The target was a bacterial L,D-TPase catalytic domain-containing protein.

Target sequence: MDLIVKRVGDGWQASYGGKVWRAAVGRSGIQAEKTEGDGVSPIGCWPILRVLYRADKLAAPPVSVFETARIEPNDGWCDAPDHPDYNRPVSLPFEASHEEMWREDDVYDIVVVLGHNHDPIVPGAGSAIFLHVASEGYGPTAGCAALTREDLLEFLAMARPGTRLCFQGED

Starting nanobody, numbered sequentially along the chain: EVQLVESGGGLVQPGRSLTLSCAASGFTLSDLVLGWYRQAPGKQRELVAAIYREYINYADSVKGRFTISRDNAKNSIYLQMNSLRPEDTALYYCAAIDLRENIKPYWGQGTQVTVSS

Backbone model:
């Protein structure tokens, strides 16, 4: 059983085990072809690899059967397509282009790491495609899926081992 | 006042069974995540089994060997542990977790399970 993310009407929904939640996706929608920086949420089913969270913002770790780890202030994620650590976690300070995982806003309070462009890693095919906390108003992401904090916590509590996130295209 | 009290831990040989019990007082268990966690020395506390509404989940390492259940009339939850292995040795915690309050956990004090010959 997988978390299915798809367009419904003029918005986006995620569904799992009979539950349906409003979702946000990349600003360019769900598409078959993705390159770094294009705002696309890539069609396909991506395994959940682990859950990262802000231990300073949650009273306890998310309830989950997945490996769970704390986000630290010096955690980064390399998004430089020509770097050997492309689409991998890195420690800050870091020499190439990267995201900072310890954000000032709330969107990375919980980050579910997905197996998009992971094994093998193809340079330029996209990086840092996560499931994370939605911004207020469900603003579009740069390619990630997003749910509210409450909905994401509920999904994680329900999710079985081996669950994937599937960005489902229109037909 | 919310309390969770575990019992049933002990020293057992590999392959044997134990049943852990957790009695709750000061609240009802509806709409909470009800679960068992364990923590081995030097390791992080990990989920073993959880009930949330009609959804029951087990960690892969215990699937097929452990069974979680609840008894609403006794305000209690249980963990039946069969085919115990040395790697199941840990301090086991009962938990009731309210997802609405930015994860509001209620923990028991823990009960020790030791699996060794």
């Amino acid at each position: 059983m997988d978390l299915i993310v798809k367009r419904v009407g003029d918005g986006w929904q995620a569904s799992y085990g009979g539950k349906v939640w409003r979702a946000a996706v990349g600003r360019s929608g769900i598409q078959a072809e993705k390159t770094e920086g294009d705002g696309v949420s890539p069609i396909g089913c991506w395994p959940i690899l682990r859950v990262l969270y802000r231990a300073d913002k949650l009273a306890a770790p998310p309830v989950s059967v997945f490996e769970t780890a704390r986000i630290e202030p010096n955690d980064g994620w390399c998004d430089a397509p020509d770097h050997p650590d492309y689409n991998r976690p890195v420690s800050l300070p870091f020499e190439a282009s990267h995201e900072e995982m310890w954000r000032e806003d709330d969107v990375y309070d919980i980050v579910v790491v997905l197996g998009h462009n992971h094994d093998p890693i193809v340079p330029g095919a996209g990086s840092a495609i996560f499931l994370h906390v939605a911004s207020e108003g469900y603003g579009p992401t740069a390619g990630c899926a997003a749910l509210t904090r409450e909905d994401l916590l509920e999904f994680l509590a329900m999710a079985r081992p081996g669950t994937r996130l599937c960005f489902q295209g229109e037909d | 006042e919310v309390q969770l009290v575990e019992s049933g831990g002990g020293l057992v040989q590999p392959g044997r069974s134990l049943t852990l019990s957790c009695a709750a007082s000061g609240f009802t268990l509806s709409d909470l995540v009800l679960g068992w966690y364990r923590q081995a020395p030097g390791k992080q506390r990990e989920l073993v089994a959880a009930i949330y509404r009609e959804y029951i989940n087990y960690a892969d390492s215990v699937k097929g060997r452990f069974t979680i259940s609840r008894d609403n009339a006794k305000n209690s939850i249980y963990l039946q542990m069969n085919s115990l292995r040395p790697e199941d040795t840990a301090l086991y915690y009962c938990a009731a977790i309210d997802l609405r309050e930015n994860i509001k956990p209620y923990w028991g004090q823990g009960t020790q399970v030791t699996v060794s010959s």

Every structure and binding effect described here was computed rather than measured.

The first mutant, N57E in the binder's CDR2, was predicted to bind more weakly than the starting design. N57 had rested against target V65 and R160 and hydrogen-bonded to the backbone of M158 and A159. Glutamate adds a charge and cannot donate hydrogen bonds, which may explain why the mutant had no reliable binding mode.

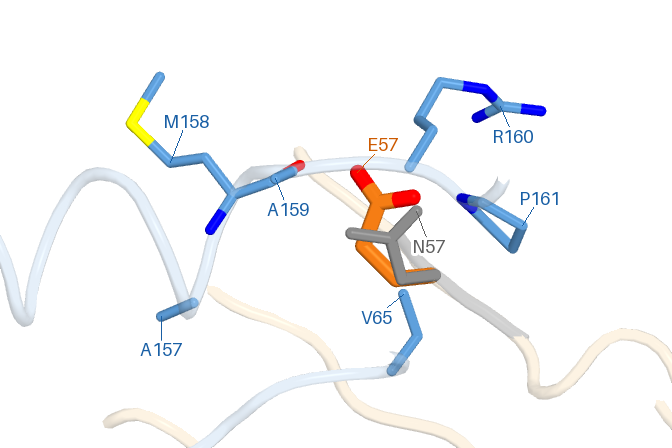
N57E overlaid on the earlier pose near target M158, A159 and R160, with the old side chain gray, the new one orange and target residues blue. Dashes in these pictures mark polar contacts in a single prediction; the text counts only contacts that most of the models share.

Combining V33I in CDR1 with I97T and L99K in CDR3 lowered computed binding. Binder V33 and I97 had both touched target V63, while L99 lay against target L153 and E154. The mutant could not be placed with confidence. Making two hydrophobic contact residues polar may have been costly, though the substitutions were not separated.

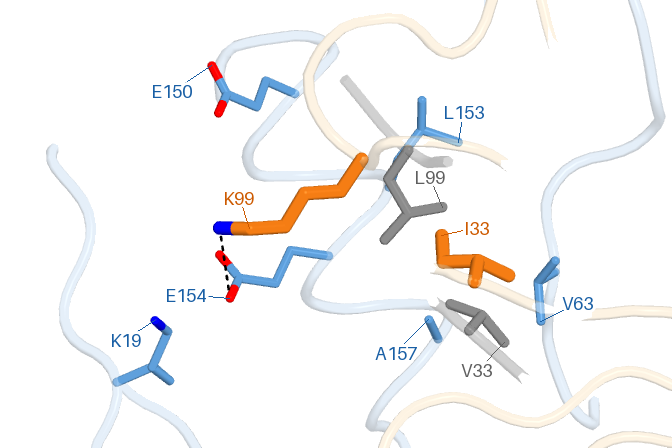
L99K and V33I with target V63, L153, E154 and A157.

A mutant carrying Y52R and R53Y in CDR2 and I103F in CDR3 scored below the starting design. Binder Y52 had hydrogen-bonded to target E154 and packed against E154 and M158. Binder R53 sat near the like-charged target K19, and I103 only grazed target A59. Losing the tyrosine's contacts is a plausible cause, but there was no dependable complex to check.

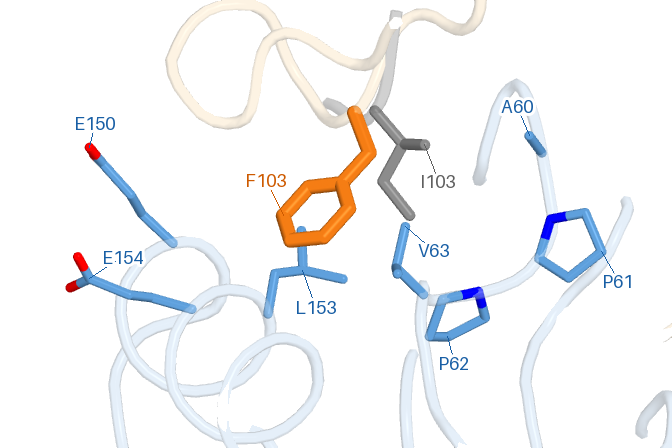
I103F overlaid on the earlier pose, with target A60 to V63, E150, L153 and E154.

Y55K, in CDR2, was predicted to weaken binding. The tyrosine had lain against target M158 and hydrogen-bonded to the backbone of G17. With lysine, the binder's position became uncertain, perhaps because this design relied on the ring's packing.

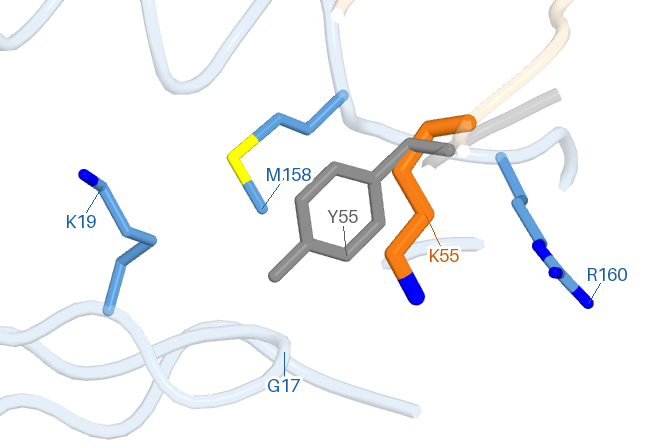
Y55K with target G17, K19, M158 and R160.

With Y55F in CDR2 plus R100K and I103V in CDR3, computed binding went up. F55 gave up the hydrogen bond but packed against target G17 and M158, and binder Y52 gained a contact with target A157. The two CDR3 positions still only brushed target E150 and A59. The hydroxyl at 55 thus seemed dispensable, although no single substitution can take the credit. This mutant became the parent, the design on which further changes were made.

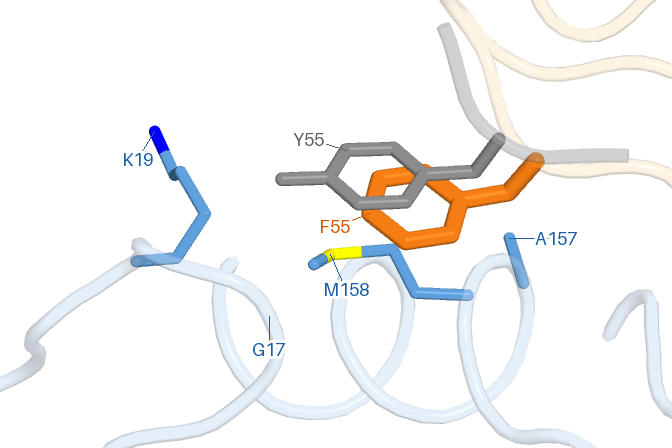
Y55F with target G17, K19, A157 and M158.

The pair Y52I and L99W scored far below the parent and left no trustworthy pose. Binder Y52 had covered target E154, A157 and M158, with a hydrogen bond to E154 that an isoleucine side chain cannot make. Tryptophan may also have been too bulky for the leucine's place against target L153 and E154.

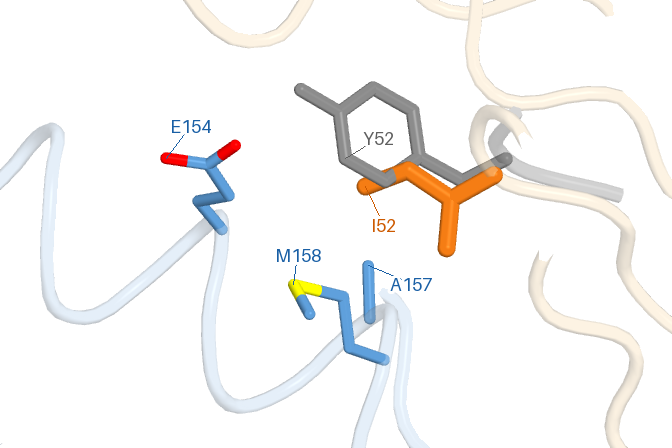
Y52I with target E154, A157 and M158.

Computed binding fell sharply with K104M and P105D in CDR3. Binder K104 had made only glancing contact with target A59, while P105 sat against target A60. The mutant's placement was unresolved, but a charged aspartate could be a poor neighbor for these small, nonpolar loop residues.

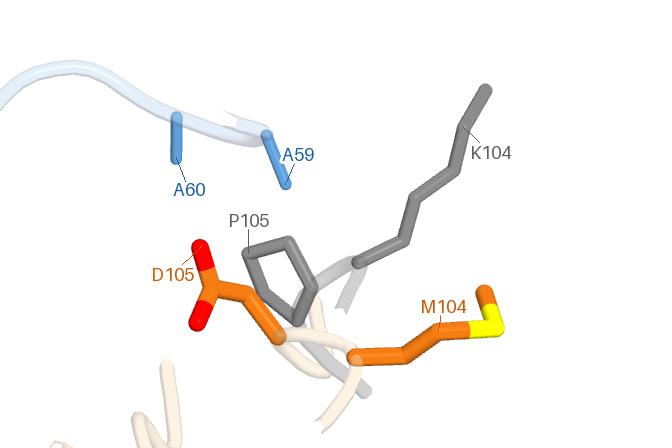
P105D and K104M with target A59 and A60.

Y52W together with N102E in CDR3 was predicted to bind much more weakly. Binder N102 had hydrogen-bonded to the backbone of target K57 and A59 and touched L58, while Y52 supplied the hydrogen bond to target E154. No convincing complex emerged. Either the larger ring, which lacks tyrosine's hydroxyl, or the new charge beside the target backbone could have been responsible.

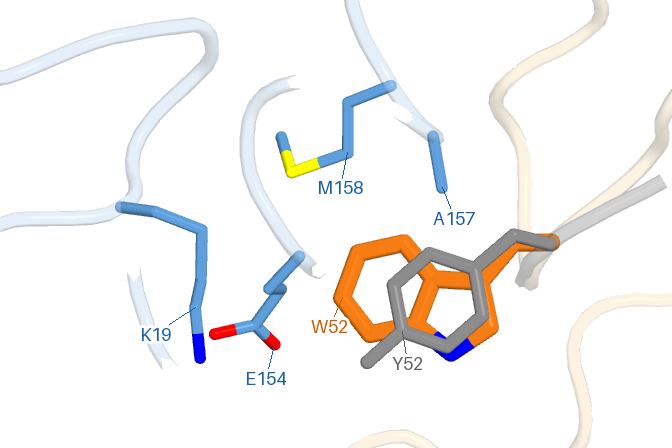
Y52W with target K19, E154, A157 and M158.

Pairing V33I with N102G gave a mutant that scored above the parent, and both substitutions were carried forward. The larger I33 kept the contact with target V63 and also reached A157. G102 lost the asparagine's hold on target K57 to A59 and merely skimmed E150.

The binder also shifted. Its framework residue Y37 now packed against target P61 and hydrogen-bonded to that residue's backbone, while framework Q44 hydrogen-bonded to target R70. In exchange, binder F55 left target G17, P105 left target A60, and N57 lost its bond to the backbone of target A159. Fuller hydrophobic packing and a released CDR3 may together have favored the new arrangement.

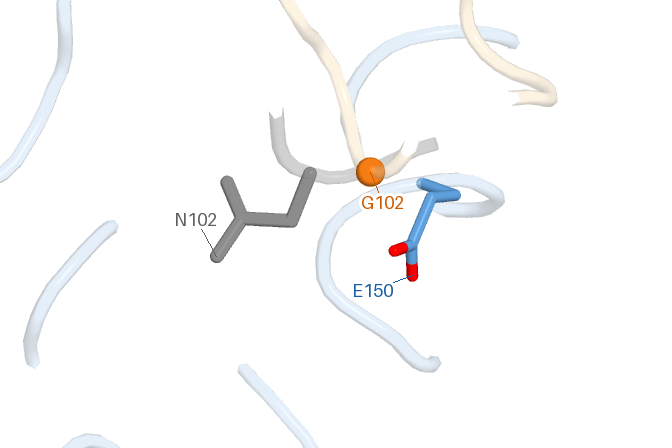
N102G near target E150, with the old binder overlaid on the new pose.

D31T, in CDR1, brought computed binding down. Neither aspartate nor threonine touched the target consistently. Elsewhere, binder L99 gained packing against target L153, but Y37 lost its packing with target P61 and Q44 its hydrogen bond to target R70. The effect was presumably indirect.

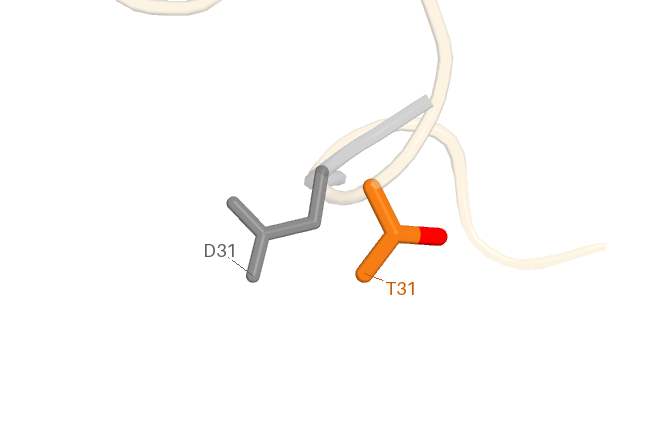
D31T, with no target residue close enough to draw.

The CDR3 mutant P105G was predicted to bind more tightly and became the parent. Proline had leaned on target A59, whereas glycine made no lasting contact, but binder L99 picked up packing against target L153. Exchanging a rigid residue for a flexible one may have let the loop settle against that target helix.

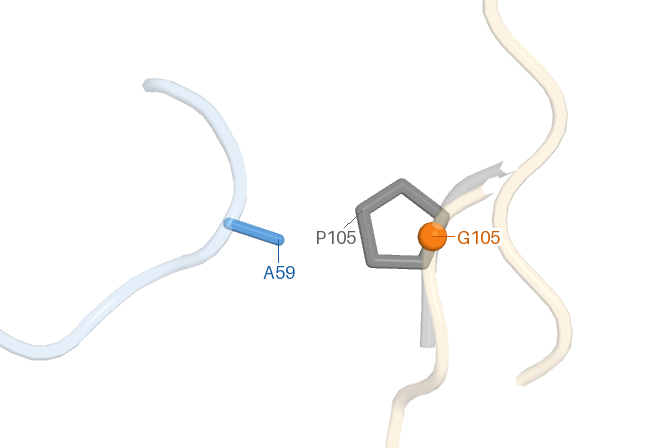
P105G with target A59.

F55L combined with G102Y scored far below the parent. Binder F55 had packed against target M158, and G102 had scarcely reached target E150. The mutant could not be positioned reliably. Leucine offers less surface than a ring, and tyrosine might crowd a space that suited glycine, so either could have contributed.

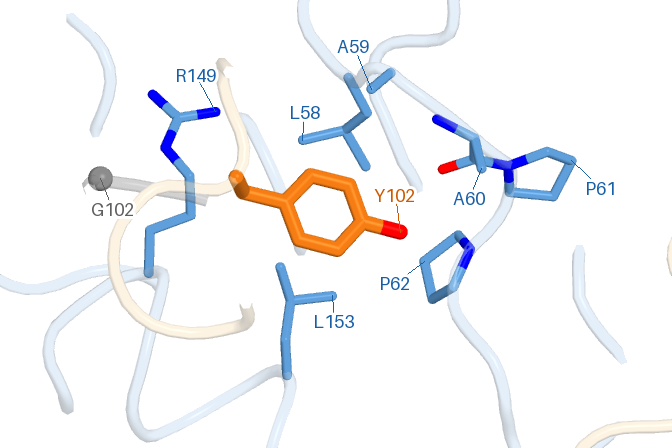
G102Y overlaid on the earlier pose, with target L58 to P62, R149 and L153.

R53Y on its own raised computed binding and was kept. Arginine had placed a positive charge near target K19. Tyrosine formed no persistent contact, so the gain probably came from removing repulsion. This substitution had also appeared in a lower-scoring triple mutant, a reminder that a group's result need not apply to each member.

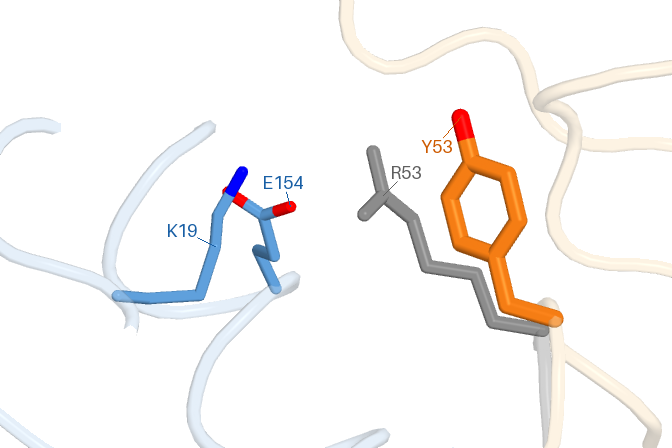
R53Y with target K19 and E154.

F55I was predicted to bind more weakly than the new parent. Isoleucine still touched target M158, but the binder's framework residue W107 lost a hydrogen bond to the backbone of target A59. The shorter, branched side chain may have changed how the binder sat.

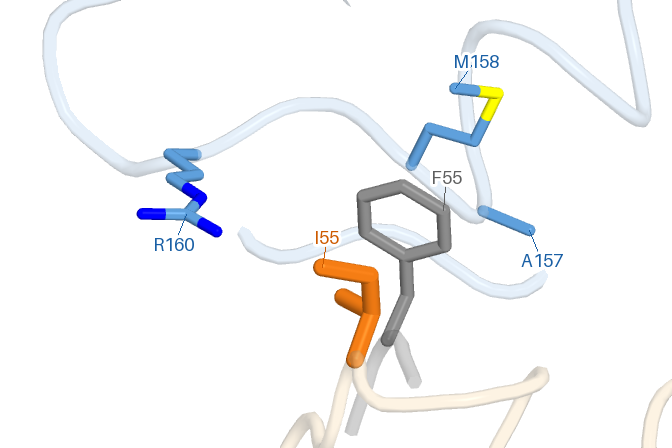
F55I with target A157, M158 and R160.

The CDR1 double mutant D31T and L32A scored below the parent. Neither position engaged the target steadily before or after, although binder Y37 lost its packing against target A60. The local contacts do not explain the result.

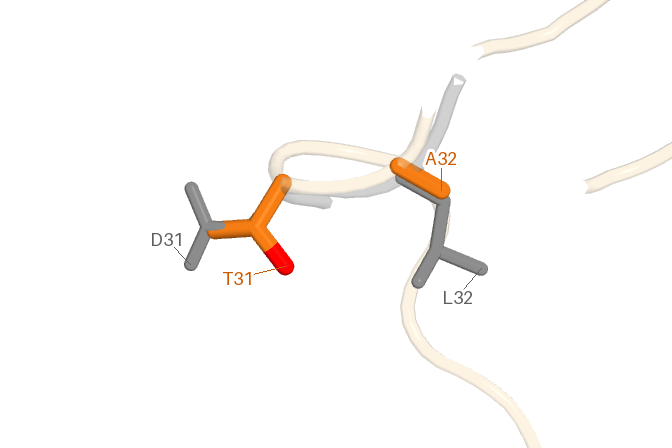
D31T and L32A, with no target residue within drawing range.

Tried alone on this parent, D31T left computed binding about the same. Position 31 still had no regular partner, while the backbone of binder G102 gained a hydrogen bond to target E150. That bond brought no clear advantage, and the parent was retained.

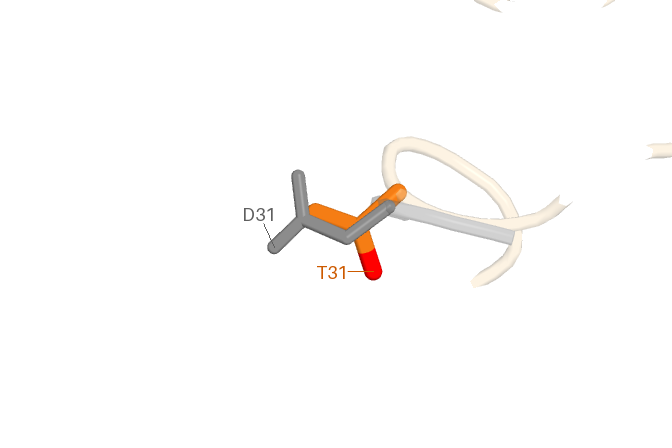
D31T, with no target residue near enough to show.

F55R scored about level with the parent and was not adopted. Arginine preserved the packing against target M158, added contact with R160 and hydrogen-bonded to the backbone of A159. However, it also brought its positive charge close to target R160, and binder W107 traded its hydrogen bond to target A59 for packing. These gains and costs may have canceled out.

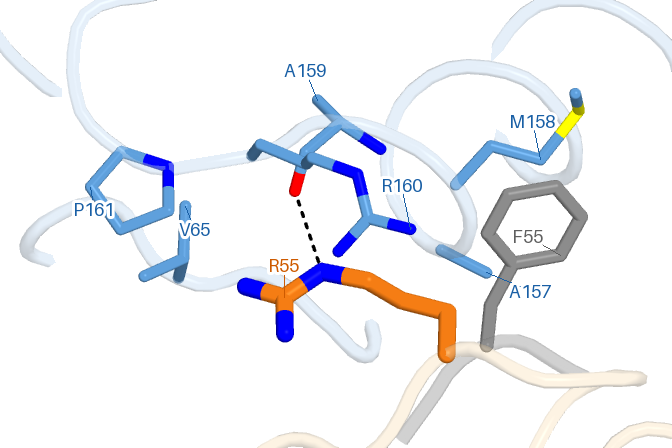
F55R with target M158, A159, R160 and their neighbors.

With L29V in CDR1 and D98T in CDR3, computed binding dropped steeply. Neither position had a stable target contact in either design, though binder W107 lost its bond to the backbone of target A59. The contacts hardly account for so large a fall; the original residues might have supported the shapes of the binder's loops.

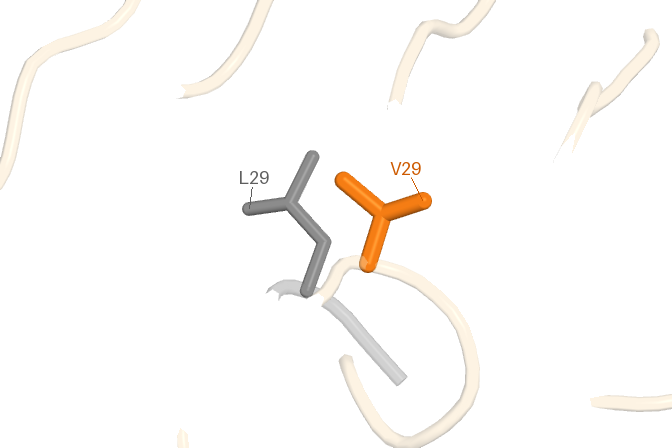
L29V, with no target residue close enough to appear.

The best design overall was therefore the parent established by R53Y. It carried V33I, R53Y, Y55F, R100K, N102G, I103V and P105G, scored far above the starting design and had a confidently predicted interface.

Final sequence: EVQLVESGGGLVQPGRSLTLSCAASGFTLSDLILGWYRQAPGKQRELVAAIYYEFINYADSVKGRFTISRDNAKNSIYLQMNSLRPEDTALYYCAAIDLKEGVKGYWGQGTQVTVSS

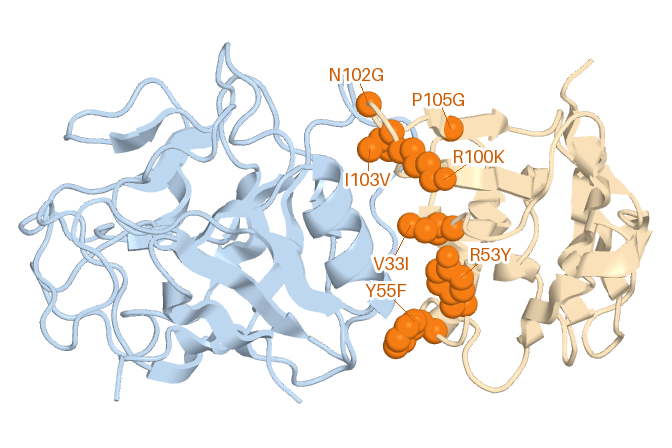
The whole final complex, with the target pale blue, the binder pale orange and side chains that differ from the start as orange spheres.

For this target, the predictions favored a binder that covered both the loop from A59 to V63 and the helix from R149 to M158, largely with hydrophobic side chains. Binder I33, L47 and A50 gathered around target V63, with I33 also reaching A157, while binder L99 and V103 lay along the helix around target L153. The framework took part too, with Y37 and W107 hydrogen-bonding to the target loop's backbone and Q44 resting against target R70.

In CDR2, the predictions favored tyrosine at 52, whose ring covered the helix while its hydroxyl bonded to target E154, and a neutral asparagine at 57 to bond with the target backbone. Position 53 did better uncharged beside target K19. At 55, phenylalanine suited target M158; arginine matched it in the final design, but isoleucine fell short, as had lysine against the original tyrosine. In CDR3, glycine was favored at 105 and, alongside V33I, at 102.

The predictions argued against an acidic residue at binder position 57. With less certainty, because the substitutions came in groups, they also disfavored replacing Y52 or L99, putting acidic or bulky residues at 102, or placing aspartate at 105. Even binder residues without steady target contacts, such as L29, L32 and D98, deserve caution, since the mutants that changed them were predicted to bind more weakly.